Side-chain changes in a minibinder against ornithine lipid N-methyltransferase

The starting design was an 84-residue minibinder whose three helices and one long loop lay against ornithine lipid N-methyltransferase from Bacillales.

Target sequence: MDLNTTIQEKFLFLYKFLSSPKQIGSVTPSSSYLCKKMVQSVPWDHVQNVAELGCGTGALTRYIQQARKPGTKVLLFEKEAHLQTQIAARYPEFPCYGEASQLDAVLQKEGIESLDCILSGLPFFNFPQELRDVLMNQIHQNLKKDGLFIAFQYSKQMKKQLSDRFDIQEIHFVPMNIPPAFVYVCRKR

Starting binder sequence: GPVADAKAKLKEFAAIFEVNLKKVDEKLAEAGVKGESPEVTKGVVSPEDNEKLAELWFDIVTAVYGDSDDQQADDNAFLEELQQ

Predicted complex (target, then binder):
Amino acid sequence: MDLNTTIQEKFLFLYKFLSSPKQIGSVTPSSSYLCKKMVQSVPWDHVQNVAELGCGTGALTRYIQQARKPGTKVLLFEKEAHLQTQIAARYPEFPCYGEASQLDAVLQKEGIESLDCILSGLPFFNFPQELRDVLMNQIHQNLKKDGLFIAFQYSKQMKKQLSDRFDIQEIHFVPMNIPPAFVYVCRKR
Amino acid sequence: GPVADAKAKLKEFAAIFEVNLKKVDEKLAEAGVKGESPEVTKGVVSPEDNEKLAELWFDIVTAVYGDSDDQQADDNAFLEELQQ
Repeated sequence: MDLNTTIQEKFLFLYKFLSSPKQIGSVTPSSSYLCKKMVQSVPWDHVQNVAELGCGTGALTRYIQQARKPGTKVLLFEKEAHLQTQIAARYPEFPCYGEASQLDAVLQKEGIESLDCILSGLPFFNFPQELRDVLMNQIHQNLKKDGLFIAFQYSKQMKKQLSDRFDIQEIHFVPMNIPPAFVYVCRKR
Repeated sequence: GPVADAKAKLKEFAAIFEVNLKKVDEKLAEAGVKGESPEVTKGVVSPEDNEKLAELWFDIVTAVYGDSDDQQADDNAFLEELQQ
């Protein structure tokens, strides 16, 4: 496939994204560029308890497995039952749960007081405000002080909601992701 | 208007993106890598180009969606103009 054909395909995807962002069906990041940027934002030497919200097919999960230190506990959250089954089989060392909105109950069951880092592959930009609020409350409540919430988004809608609850430490742009994406690195005050 | 401004920014984005995508593809080919490799292509997109692409993309998305939480994405006239 020549370069011009690849670029035409990418711009057709961008036109479809611009016309209907809710129709982009990816629940989790799928490009290695986006996944790598998200994982590189985690200070793995200083993290003991980590959660991934919205694992999907495990694109980000693979990078988490590769980057974590021995002994780092990783909790996976995936709502879709068939994806849950796939993820659990592929990463049996990482407990997998369904509902990210029940993060506090999962932590109690696992005997974890708080998380050092939460990585989200959830498409927050597609969620109604009610669900965004519930998830943000669960994320904020269950992070330790100075803990990191790392999420991607395609629009500015979440920037205000994130800055209301977190100190936005960094915003990284990933132009080779299609559609291009921003990675927010947010610290709990 | 807003469509013309977004179209101009998308064209500028495409020009910078095309140059950088070509550099990424050339780096992958030199390394014998088929597919994506953040490791092989680290630093290929310069910080200057990354920042310009980010500014353009942010402006494009803002022009299309504005401050609306429930952006109407069925504007076929706007989409048709962007395709030209």

The binder's first helix rested on a largely nonpolar surface that included target I7, F11, Y15 and M176. In the loop, binder E36 hydrogen-bonded to target S32, and binder E39 formed a salt bridge with target K36. The second helix set W57 among target L14, F17, F173, P180 and F182, while the third touched target Y15 and S19. All structures and binding outcomes described here were computed from predicted interfaces, and none was measured.

Each trial altered the best design so far, called the template. In trial 1, the E36M and S37L variant showed far poorer predicted binding. Binder E36 had hydrogen-bonded to target S32, while binder S37 only grazed the surface. Methionine cannot replace a carboxylate's hydrogen bonds, a plausible cost, but the variant could not be placed reliably and neither change was isolated.

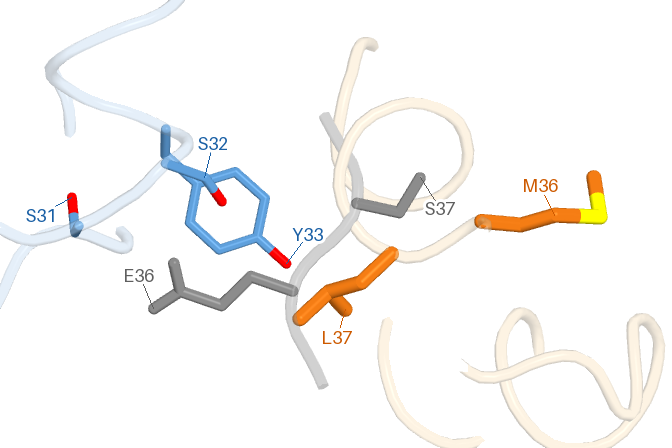
E36M and S37L laid onto the earlier pose near target S31, S32 and Y33, with old side chains gray, new ones orange and target residues blue. The close-ups each come from a single predicted structure, whose polar contacts are dashed; the text follows the consensus of the predictions, so the two can differ.

Applied to the template in trial 2, F58N favored binding in the model. The phenylalanine, on the second helix, had rested against target K156 and F182. Asparagine still touched K156 and added a hydrogen bond to its backbone, and in the shifted pose the backbone of binder G66 bonded to target Q157. An accessible target backbone probably suited a small amide better than a ring. This variant became the template.

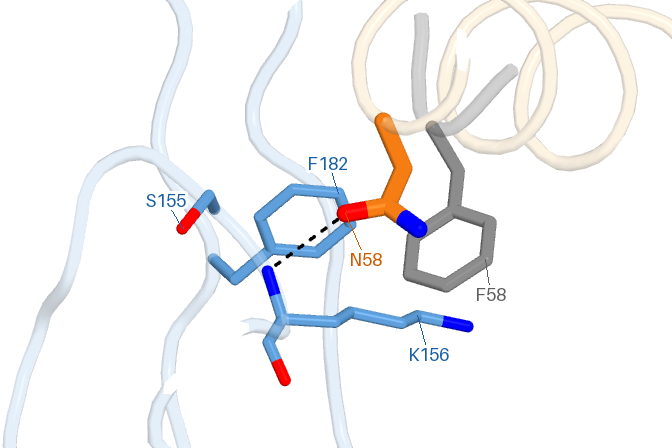
F58N with target S155, K156 and F182.

With W57F and V61Y in place in trial 3, the binder was predicted to underperform the template by a wide margin. On the second helix, W57 had contacted target L14, L18, F173 and P180 and bonded to the backbone of target Y154, while binder V61 touched target S155. No dependable pose emerged. Phenylalanine lacks the indole NH and tyrosine may have been too bulky, so either could have been responsible.

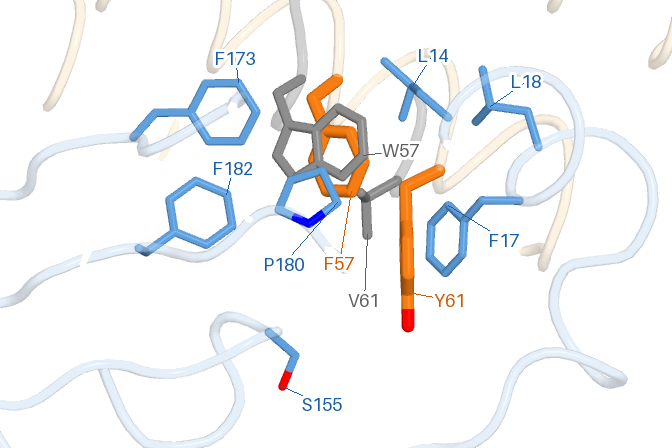
W57F and V61Y with target L14, L18, S155, F173 and P180.

In trial 4, the L28I and N50W variant was predicted to bind far less tightly than the template. L28, on the binder's first helix, had only brushed target Y33, whereas N50, on the second, lay against target F173 and bonded to its backbone. Replacing that amide with a large ring seemed the likelier problem, although the variant's placement was too uncertain to tell.

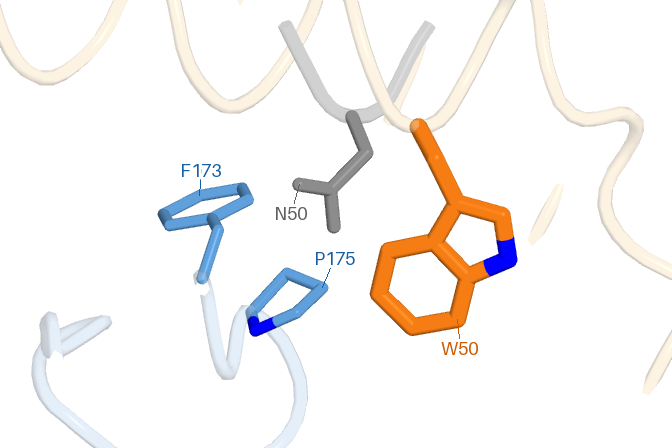
N50W with target F173 and P175.

Trial 5 made W57V alone, and the template remained by far the better predicted binder. The model found no convincing way to seat the variant. Valine has neither the reach to fill the tryptophan's nonpolar pocket nor a side-chain donor for the backbone of target Y154, which suggested that the indole anchored the interface.

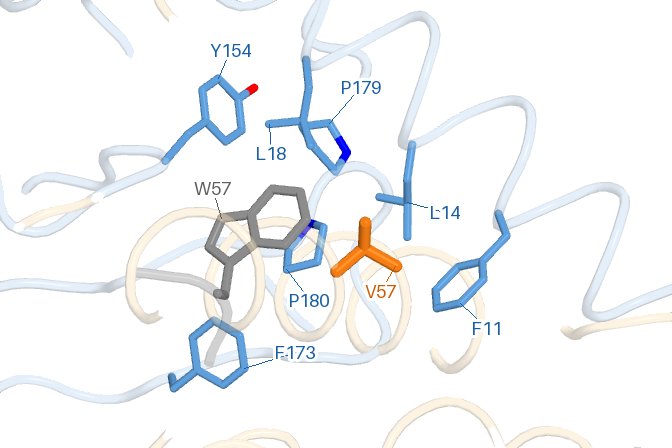
W57V laid onto the earlier pose, with target L14, L18, Y154, F173 and P180.

Trial 6 paired F17N with Y65M and gave a large loss in computed affinity. Binder F17, on the first helix, had leaned on target M176, and binder Y65, on the second, on target P21. Removing both rings plausibly cost nonpolar packing, but there was no trustworthy structure, and the loss could not be divided between them.

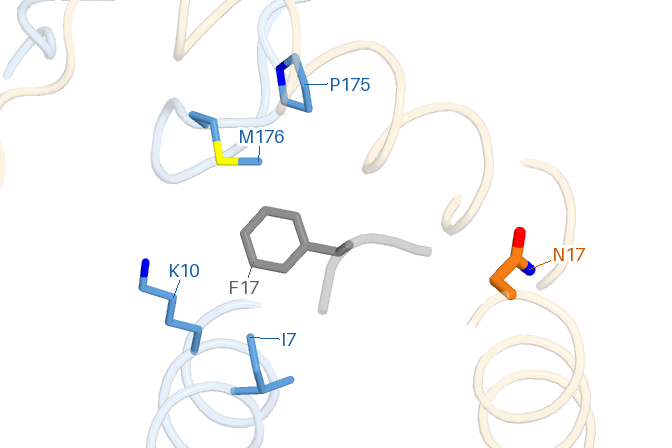
F17N laid onto the earlier pose, with target I7, K10, P175 and M176.

The L21F and L28F variant of trial 7 showed far poorer modelled binding. Both changes lay on the first helix. Binder L21 had met target I7 and K10, whereas phenylalanine kept K10 but traded I7 for target L3 and T6. Binder position 28 still only skimmed target Y33. The rings may have fitted poorly, though these contacts did not explain so large a loss.

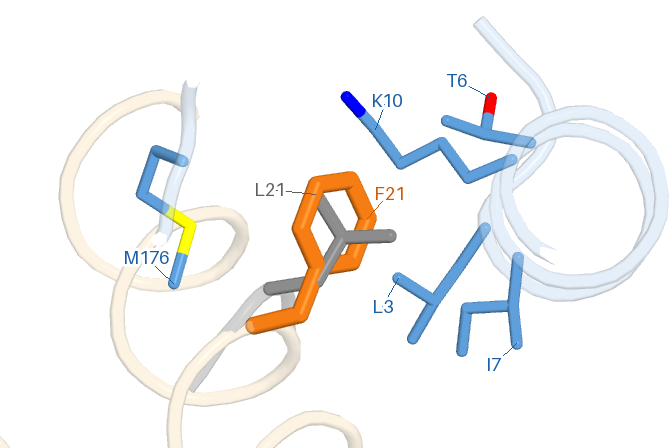
L21F with target L3, T6, I7, K10 and M176.

Applied together in trial 8, F17Y and D67F favored predicted binding. At binder position 17, tyrosine kept target M176 and also reached target I7 and F11. At position 67, on the second helix, phenylalanine lay against target Q157, which aspartate had scarcely reached. The pose moved, bringing binder W57 against target F11. Broader packing may have accounted for the gain, but neither change could be credited alone. Both entered the template.

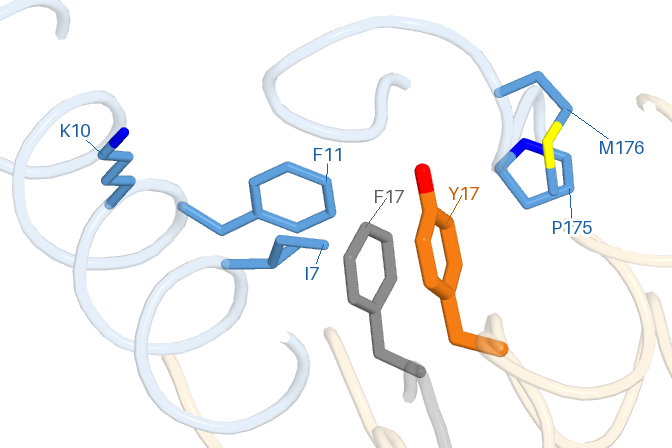
F17Y with target I7, K10, F11, P175 and M176.

With A14T and F67T in place in trial 9, the binder outperformed the template in the model. Binder A14, on the first helix, had touched target Q8 and made a backbone hydrogen bond with target N4. Threonine instead met target F11 and hydrogen-bonded to target Y15, a setting suited to a side chain with both a methyl and a hydroxyl. Binder T67 gave up the contact with target Q157. As the pose adjusted, binder Y17 reached target L14 and bonded to the backbone of target P175. The gain may have come from this reseating of the first helix, and both changes were carried forward.

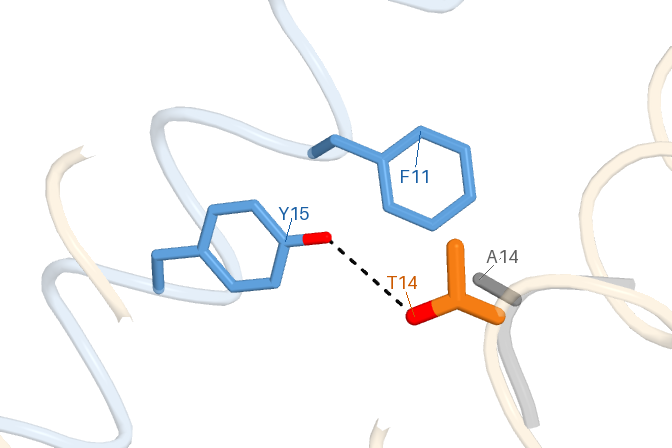
A14T with target F11 and Y15, the old binder laid onto the new pose.

In trial 10, the Y17E variant was expected to bind less tightly than the template. The tyrosine had nestled among target F11, L14, P175, M176, I178 and P180. Glutamate left these for a hydrogen bond to target Y15, and binder T14 lost its contacts as the pose shifted. A charged side chain was presumably a poor match for this nonpolar patch.

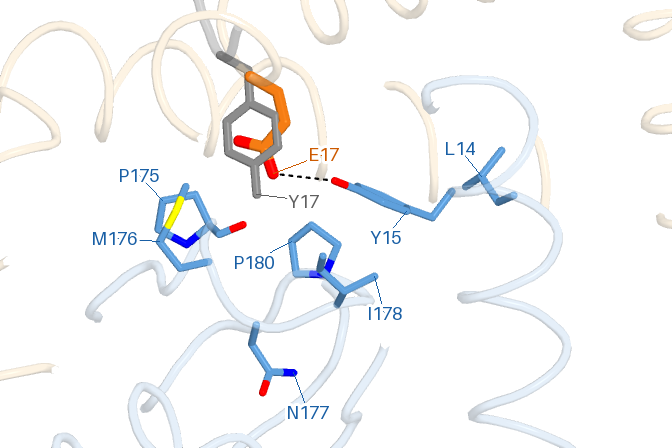
Y17E with target L14, Y15, P175, M176, I178 and P180.

Trial 11 introduced T62I, which roughly matched the template as a predicted binder. Threonine and isoleucine both rested on target Q157 from the second helix, so the hydroxyl appeared to matter little there. The template kept T62.

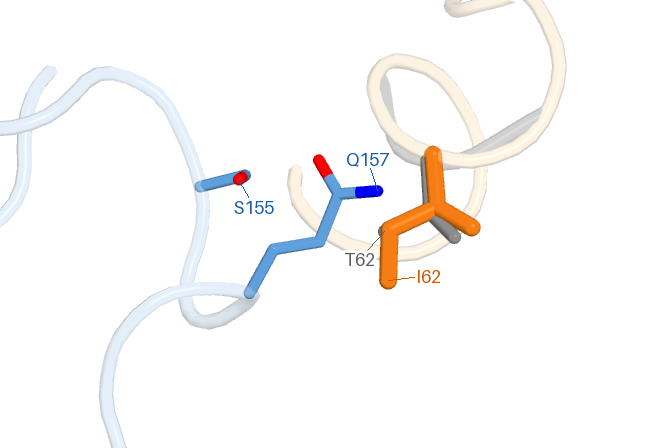
T62I with target S155 and Q157.

Trial 12 combined E36N with L82Y and gave a large loss in predicted affinity. The shorter asparagine gave up the hydrogen bonds to target S32 and bonded to the backbone of target P29 instead. On the binder's third helix, L82 had grazed target Y15, and tyrosine found no lasting partner. The pose also shifted, parting binder T14 from target F11 and Y15, so the cost may have spread beyond the changed sites.

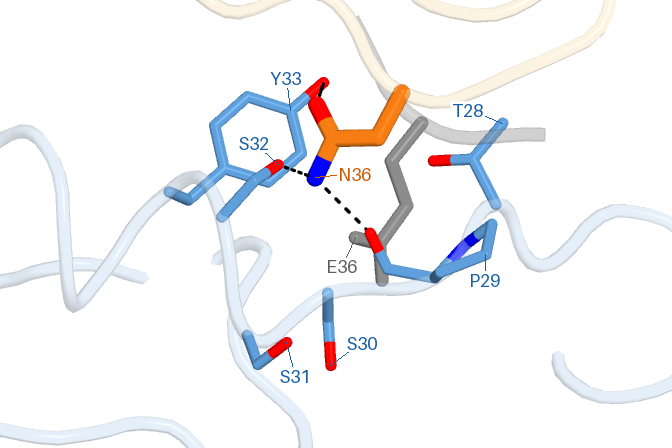
E36N with target T28 through Y33.

The E36P and S37N variant of trial 13 showed poorer computed binding. Proline touched target Y33 but made no hydrogen bonds to target S32, and binder position 37 lost its backbone bond to target Y33. Binder T14 and Y17 also lost their hydrogen bonds in the altered pose. New packing elsewhere apparently did not compensate.

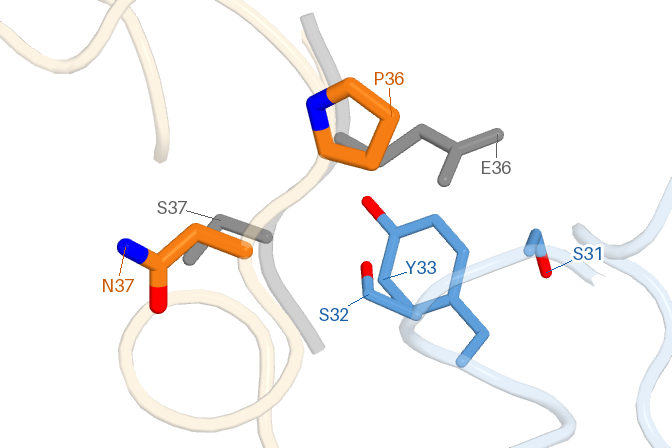
E36P and S37N with target S31, S32 and Y33.

Applied to the template in trial 14, T41F and I60Y strongly disfavored modelled binding. In the loop, phenylalanine settled against target Y33, which threonine had hardly reached. On the second helix, however, I60 had rested on target L18, and tyrosine held no consistent contact. Binder T14 also lost its bond to target Y15. These losses may have outweighed the new loop contact, though the changes were not tested separately.

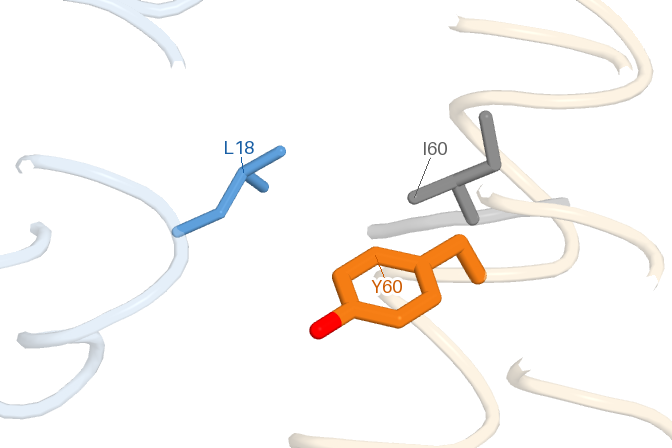
I60Y with target L18.

With E36L and L82F in place in trial 15, the binder fell far short of the template in predicted binding. Leucine retained only target Y33 among the glutamate's partners, and binder F82 made no stable contact. The pose moved and the first helix lost contacts with target L14 and Y15. As with the other replacements of binder E36, losing the bonds to target S32 was a reasonable but unproven explanation.

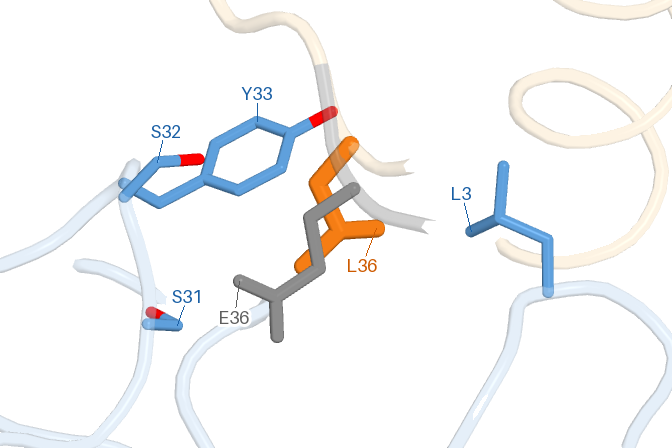
E36L with target L3, S31, S32 and Y33.

Trial 16 made T14L and E36P, and the template remained the better binder in the model. Leucine kept neither threonine's contact with target F11 nor its bond to target Y15, and proline again touched only target Y33. Binder Y17 also drew away from target L14 and P175. Lost hydrogen bonds at either changed site could have contributed.

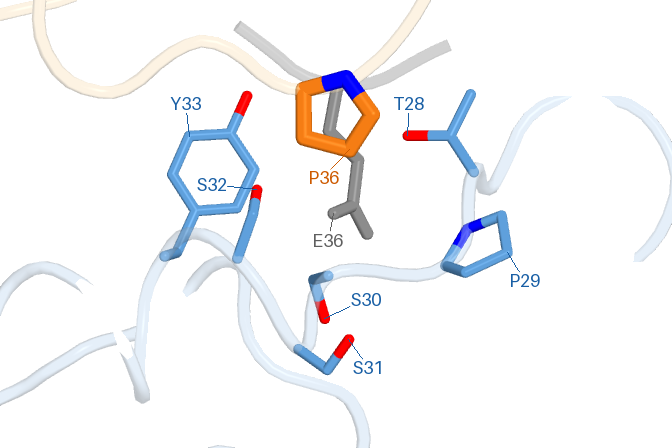
E36P with target T28 through Y33.

The best design overall was that of trial 9, which differed from the start by A14T, F17Y, F58N and D67T. It was predicted to bind far better than the starting design, and its interface was modelled with confidence.

Final binder sequence: GPVADAKAKLKEFTAIYEVNLKKVDEKLAEAGVKGESPEVTKGVVSPEDNEKLAELWNDIVTAVYGTSDDQQADDNAFLEELQQ

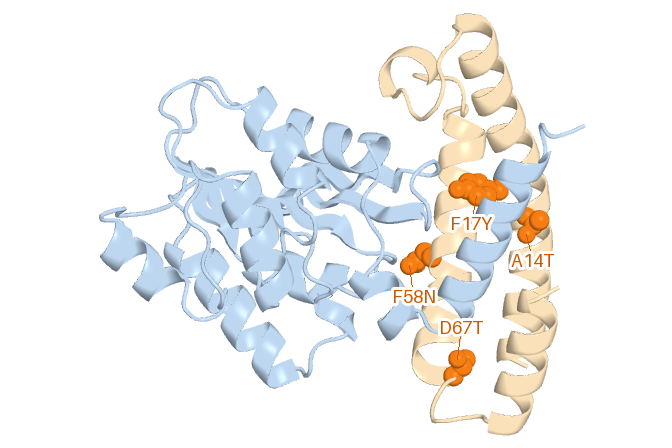
The final complex, with the target pale blue, the binder pale orange and side chains that differ from the start as orange spheres.

Against this target, the predictions favored an aromatic center with hydrogen bonds around it. Tryptophan at binder position 57 and tyrosine at 17 covered the nonpolar surface spanning target F11, L14, F173, M176 and P180, and each also bonded to the target backbone. A small amide at binder position 58 suited the backbone of target K156. Evidence from paired changes, and therefore less certain, supported threonine at binder position 14, glutamate at 36 facing target S32, asparagine at 50, and aliphatic side chains at 21 and 60. Position 62 accepted either threonine or isoleucine.

The predictions disfavored shrinking binder W57 or placing a negative charge at position 17. They also went against every variant that replaced binder E36 or put an aromatic ring at position 21, 50, 60 or 61.